Minibinder variants against ribosome-binding factor A

The target is ribosome-binding factor A from Pseudomonadota.

Target sequence: MSRRRPSEREKKGPSQRQLRVGEELRHLLAELLERGDMRDPELRDASITVTAVDVSPDLRNATAFVMPLGGQDEERLLAALRRAAPWFRARVGEKAQLRYAPEIRFQVDRTFDEADRIGQLLRRPDVARDIKDD

Starting binder: GAAEIDPFVRKLRVIMDSQTATEGDVATVESLIGFLKREAVRLQRSPGVDGEVKRELVALFKQFAAKMEKLLAKVKRFYELSQ

Backbone model:
């Protein structure tokens, strides 16, 4: 008898504490980016959305997923974010009630880029014809 | 064809940008996951699509469905925080 799998909810995922801390960090990072306190003009003049922050189970490491708006140069923006990571860590440490301020890494959120690519492929005549019949 | 995917994706982008969600939005994401999984299986057997495009699109459907499963937890969180 194989494992019973009611619906899609059974997969192990982050704890409720990880989710709460992640959302708190996302909010703090978004505020810091919006206020424009940063000295780096790459960050001060950029439009950046923080879409999610995933934290490790021990809450010592955080990965912030960012979405640059307006077709900005992703590599330059990530480099600027990485240079500012100690500044973000210090600010987060002041506000979050954690035993240690987490190390913060930045990655580009590519979820919606992938969705756009799927949409483009679905518009191909050979693909569109195949799906339309269903 | 792609018309059914594009509106879902646009709705999902709005949810993520606003950081808010309704109970209906949760159901919408669940439906998208199901659609992607079913279409990956169906497309794999389709005779009318170029083999390389078929293979790439099936892989993309599977990858996107897996990402949507992870995102579903966040969308449910947005709904909870919106209460």
């Amino acid at each position: 008898m194989s494992r019973r799998r009611p619906s899609e909810r059974e997969k192990k995922g982050p704890s409720q504490r990880q989710l709460r801390v992640g959302e708190e960090l996302r909010h703090l990072l978004a505020e810091l980016l919006e206020r424009g306190d940063m000295r780096d003009p790459e960050l001060r003049d950029a439009s950046i959305t923080v879409t999610a922050v995933d934290v490790s189970p021990d809450l010592r490491n955080a990965t912030a997923f960012v979405m640059p708006l307006g077709g900005q140069d992703e590599e330059r923006l990530l480099a600027a974010l990485r240079r500012a990571a100690p500044w973000f860590r210090a600010r987060v440490g002041e506000k979050a009630q954690l035993r240690y301020a987490p190390e913060i890494r930045f990655q580009v959120d590519r979820t919606f880029d992938e969705a756009d690519r799927i949409g483009q492929l679905l518009r191909r005549p050979d693909v569109a014809r195949d799906i339309k019949d269903d | 064809g792609a018309a059914e995917i594009d509106p879902f994706v646009r709705k999902l982008r709005v949810i993520m940008d606003s950081q808010t969600a309704t109970e209906g939005d949760v159901a919408t994401v669940e439906s998208l996951i199901g659609f992607l999984k079913r279409e990956a299986v169906r497309l794999q057997r389709s005779p009318g699509v170029d083999g390389e495009v078929k293979r790439e699109l099936v892989a993309l459907f599977k990858q996107f469905a897996a990402k949507m499963e992870k995102l579903l937890a966040k969308v449910k969180r947005f709904y909870e925080l919106s209460q």

All structures and binding outcomes here come from computation, not from experiment.

1. R13H is predicted to impair binding relative to the starting design, which remains the running best. In binder helix 1, R13 lies against target F112. Its long side chain may cover that ring better than histidine can, but the candidate has no reliable modelled placement to confirm this.

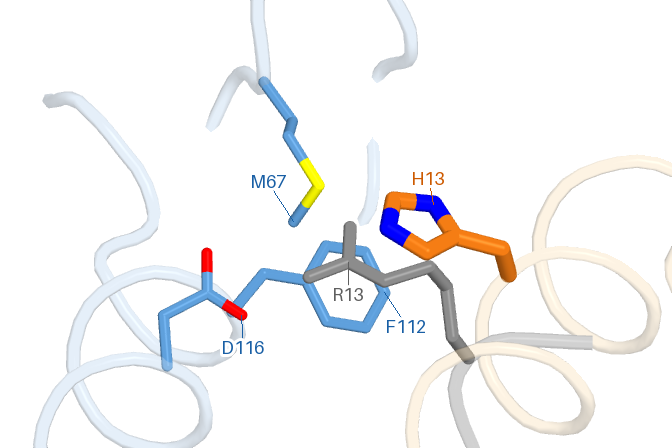
R13H near target M67, F112 and D116, with the old side chain gray, the new one orange and target residues blue. Dashes in these pictures mark polar contacts in a single prediction; the text follows the consensus of the predictions, so the two can differ.

2. For I5H, the predicted effect is negative, and the swap is dropped. I5, also in helix 1, only grazes target I118 and L122. The candidate's position on the target is uncertain, though a polar imidazole plausibly suits these aliphatic neighbours poorly.

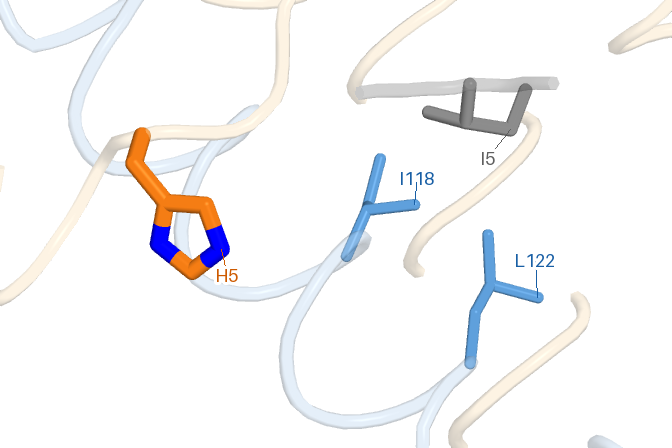
I5H laid onto the earlier design's pose, beside target I118 and L122.

3. I5F is predicted to improve binding greatly and becomes the running best. Where isoleucine hardly reaches, F5 rests against target A115, I118, G119 and L122. A large nonpolar ring probably fills the space that the small alanine and glycine leave on this helix; the histidine result suggests a ring alone is insufficient. Elsewhere, binder M16 meets target T111 and binder Q63 hydrogen-bonds to target E114, while binder K67 loses its packing against E114.

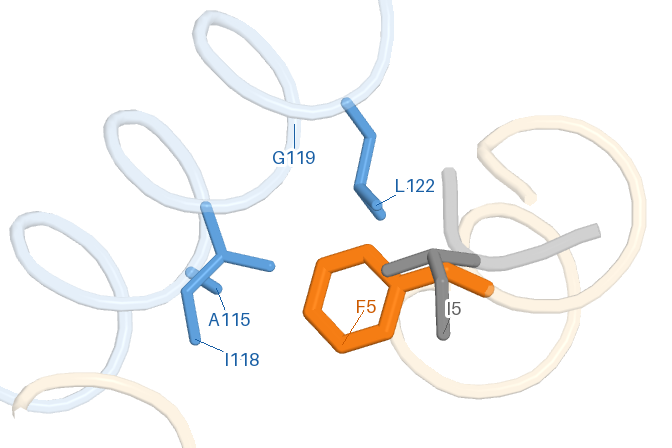
I5F with target A115, I118, G119 and L122.

4. L12Q has a strongly negative predicted effect and is set aside. L12 in helix 1 makes hydrophobic contact with target F112, whereas the glutamine candidate cannot be placed with confidence. The likely cost is putting a polar amide where the aromatic ring needs nonpolar cover.

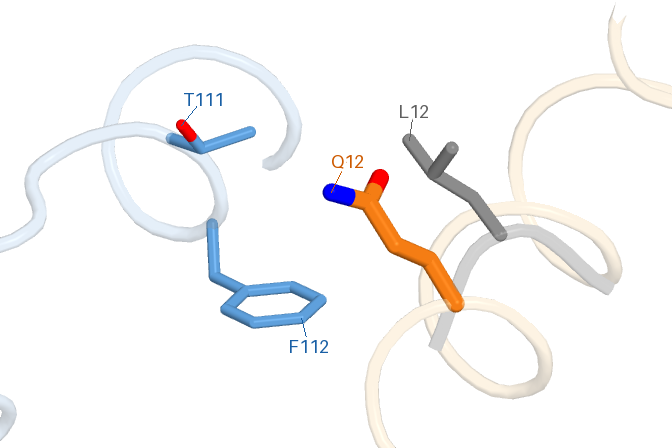
L12Q with target T111 and F112.

5. L57F leaves predicted binding about the same, so L57 stays. In helix 3, leucine touches target I118 and L121, while phenylalanine keeps only L121. Other binder residues gain contacts with target L122 and V127 and lose some with D126 and D130, changes that may cancel.

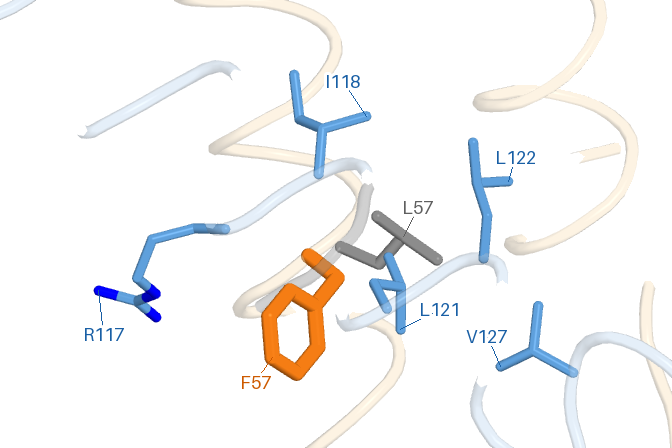
L57F among target R117, I118, L121, L122 and V127.

6. The predicted effect of D17S is neutral, and the running best stands. D17 in helix 1 has no consistent partner, and serine merely brushes target R26 and T49, which suggests a peripheral position. Binder Q19 loses its hydrogen bond to target E23 without evident cost.

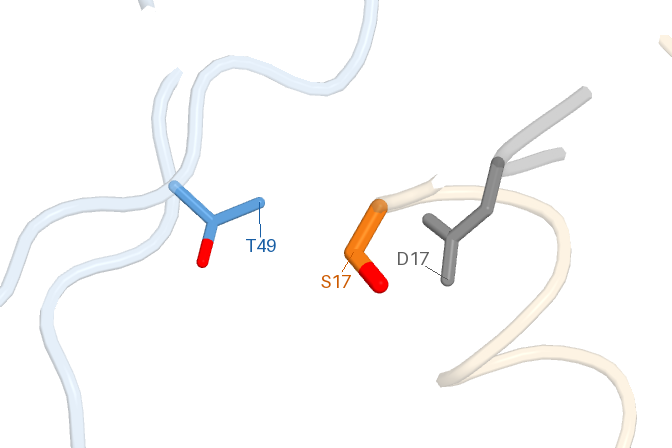
D17S beside target T49.

7. F64L makes little predicted difference and is not kept. From helix 3, F64 spans target T111, E114, A115 and I118; the smaller leucine retains only I118. Binder L60 picks up target E114, perhaps compensating in part, although binder K67 and Q19 also lose contacts.

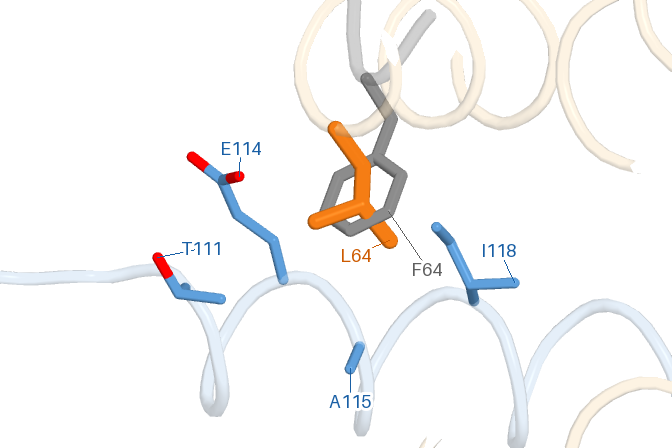
F64L with target T111, E114, A115 and I118.

8. With F78M, predicted binding is essentially unchanged, as is the running best. F78, near the end of helix 3, skims target L19 and E23. Flexible methionine settles more closely against L19, but that nonpolar contact seems to add little.

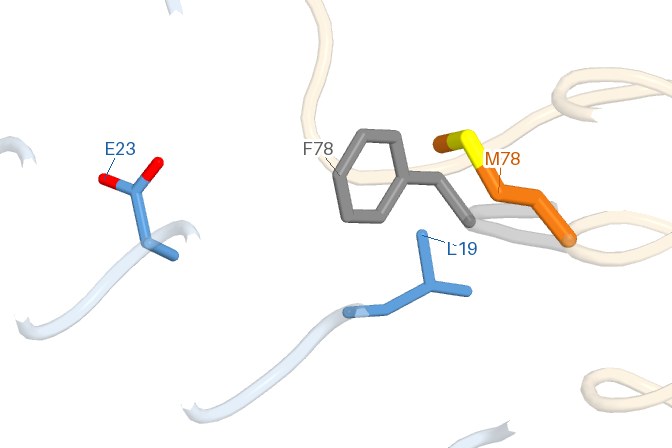
F78M beside target L19 and E23.

9. The predicted effect of R77V is positive, making I5F/R77V the running best. R77 in helix 3 contacts target L19, and valine contacts both L19 and R20. A compact, uncharged side chain may let the helix approach R20 without repulsion. Binder M16 also gains target T51, the binder G48 backbone bonds to target D130, and binder Q19 moves its hydrogen bond from target E23 to H27, while binder L81 leaves target Q16. The benefit may therefore be spread across the interface.

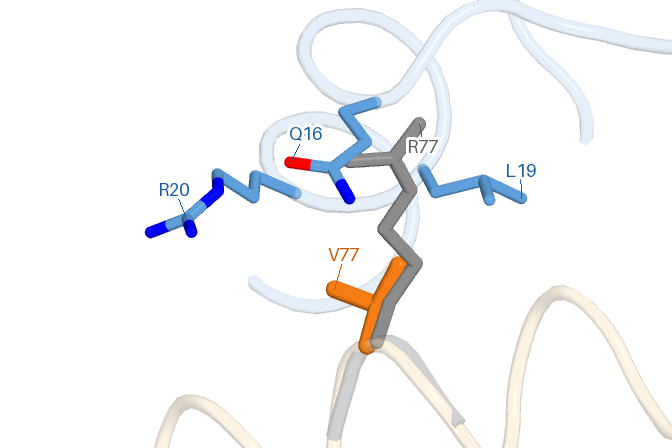
R77V with target Q16, L19 and R20, the old binder laid onto the new pose.

10. F64M is predicted to neither improve nor impair binding, and F64 stays. Methionine reaches the same target residues as the ring: T111, E114, A115 and I118. Together with the leucine candidate, this suggests that the position does not need an aromatic side chain.

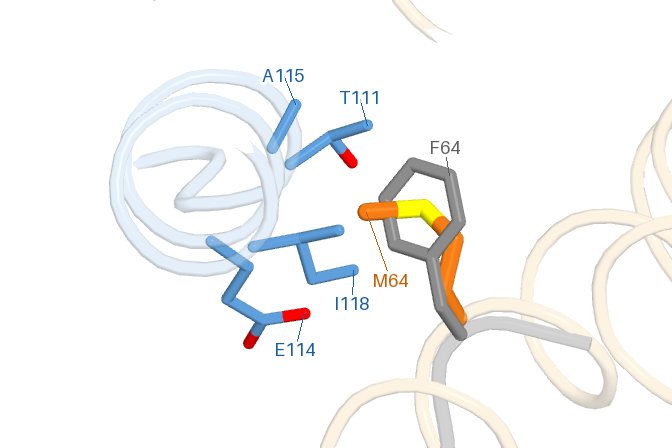
F64M with target T111, E114, A115 and I118.

11. Q63R comes out level with the running best in predicted binding and is not carried forward. This helix 3 swap turns a hydrogen bond with target E114 into a salt bridge. Binder K67 already pairs with that glutamate, so another positive charge may offer little.

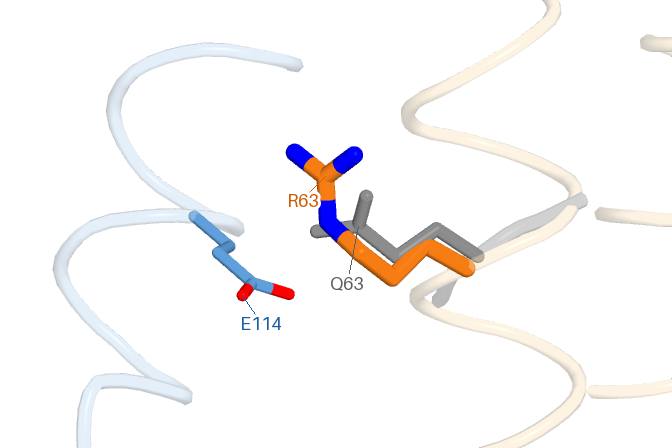
Q63R beside target E114.

12. F78R has a large positive predicted effect, and I5F/R77V/F78R becomes the running best. F78 by now lies against target E23. Arginine keeps that contact, adds a salt bridge to E23 and extends along target R26, despite their like charges. Since methionine made no difference in an earlier background, charge pairing is a plausible source of the gain. New backbone hydrogen bonds from binder S18 and Q19 to target R26 may contribute, although the one from binder D50 to target D126 is lost.

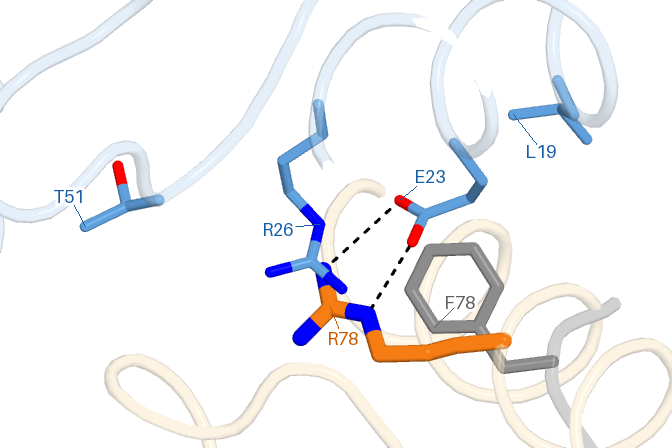
F78R among target L19, E23, R26 and T51.

13. Q19E has no clear predicted effect, so Q19 is retained. In the loop after binder helix 1, glutamate preserves the backbone hydrogen bond to target R26 but gives up the bond to H27. A backbone interaction depends little on the side chain, which may explain the tolerance.

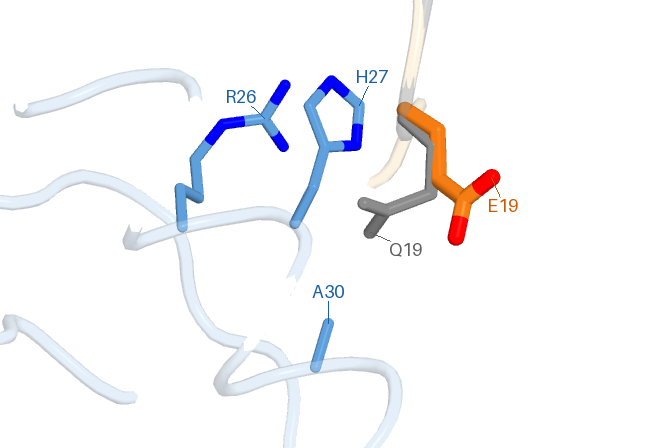
Q19E with target R26, H27 and A30.

14. Predicted binding holds steady with R42N, and the swap is not adopted. R42 in helix 2 leans on target I131, whereas the shorter asparagine finds no lasting partner. This contact near the end of the target chain appears dispensable.

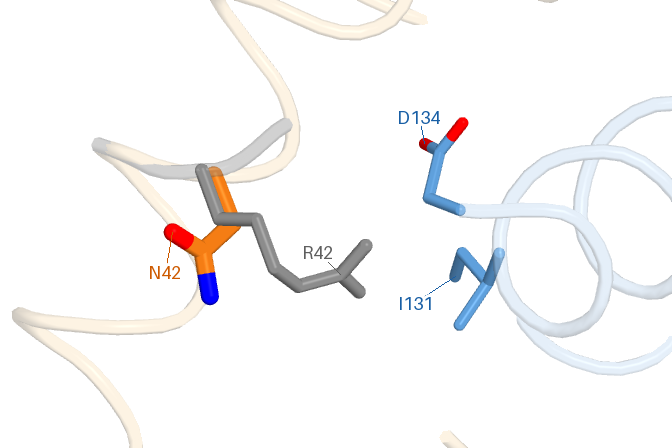
R42N near target I131 and D134.

15. F64V is predicted to be neutral, leaving the running best in place. Valine still meets target E114 and I118 but falls short of T111 and A115, and binder M16 and K67 also lose T111. The contacts do not explain why this costs so little, though every residue tried at binder position 64 is hydrophobic and reaches target I118.

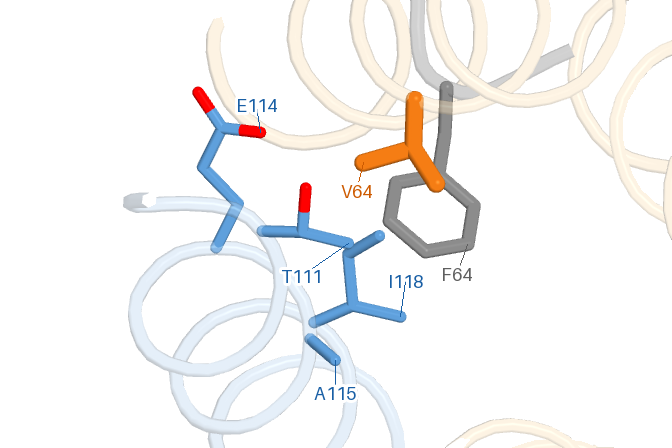
F64V with target T111, E114, A115 and I118.

16. For D17A, the predicted effect is negligible, and D17 stays. Aspartate now sits at the fringe of target T49 and M67, and alanine keeps only a faint contact with T49. As with serine, removing the charge seems to matter little here.

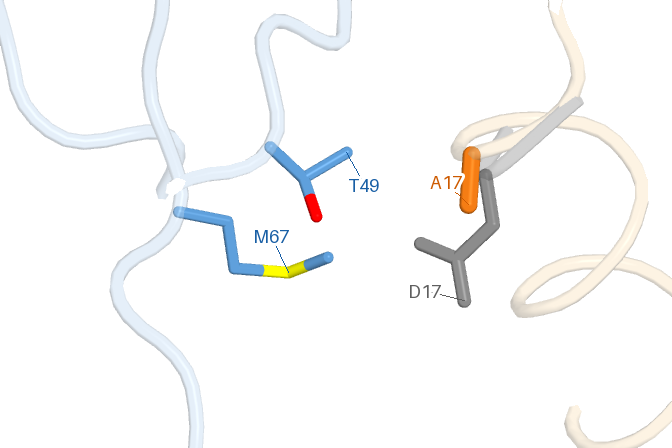
D17A near target T49 and M67.

17. E56Q does not appreciably alter predicted binding and is not kept. E56 in helix 3 forms a salt bridge with target R117 and touches L121, while glutamine holds neither. No new contact accounts for the tolerance; the salt bridge may simply be worth little in competition with water.

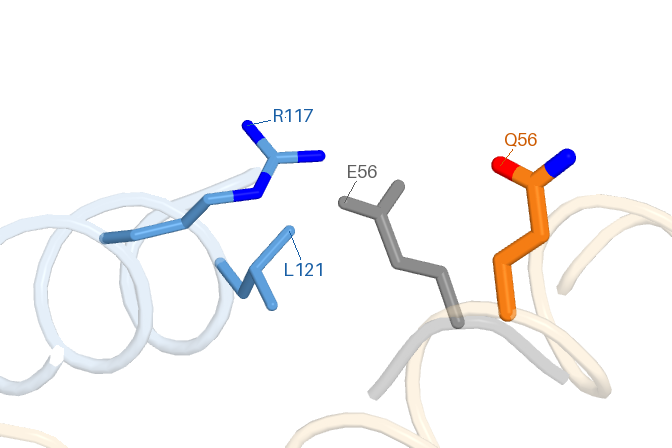
E56Q with target R117 and L121.

18. K67R is predicted to bind about as well as the running best, so K67 remains. In helix 3, arginine preserves lysine's contacts with target T111 and E114, including the salt bridge to E114, and adds a hydrogen bond to T111. Either positive side chain appears to serve.

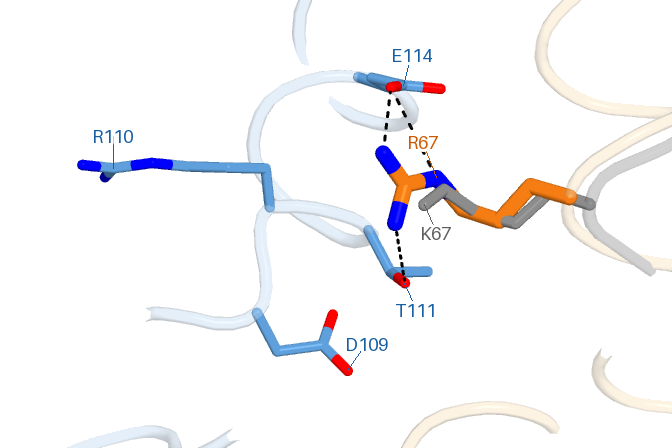
K67R with target D109, R110, T111 and E114.

The best design overall is I5F/R77V/F78R, with a confidently modelled interface and a large predicted improvement in binding over the start.

Final binder: GAAEFDPFVRKLRVIMDSQTATEGDVATVESLIGFLKREAVRLQRSPGVDGEVKRELVALFKQFAAKMEKLLAKVKVRYELSQ

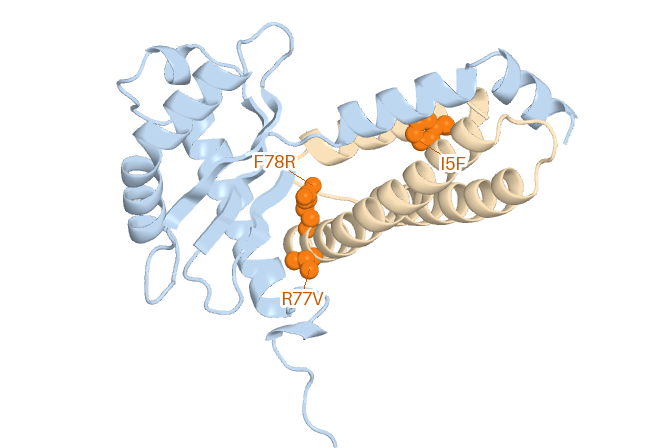
The final complex, with the target pale blue, the binder pale orange and side chains that differ from the start as orange spheres.

The predictions favor a binder that covers the nonpolar face of the target helix running from T111 to L122. Binder position 5 does best with a large hydrophobic ring against target A115, I118, G119 and L122. Beside target F112, leucine is preferred to glutamine at binder position 12, and arginine to histidine at 13. Binder L57, L60, F61 and F64 extend the cover around target I118, with phenylalanine tolerated at 57 and leucine, methionine or valine at 64.

On the target helix bearing L19 to H27, the predictions favor a small nonpolar residue at binder position 77, next to target L19 and R20, and an arginine at binder position 78 to pair with target E23. The binder loop at 18 and 19 supports this patch through backbone hydrogen bonds to target R26.

The swaps to avoid are polar replacements at binder positions 5 and 12, and histidine at 13. Those tried at 17, 19, 42, 56, 63 and 67 leave predicted binding about the same, so an added hydrogen bond or salt bridge is not in itself a reason to expect a gain.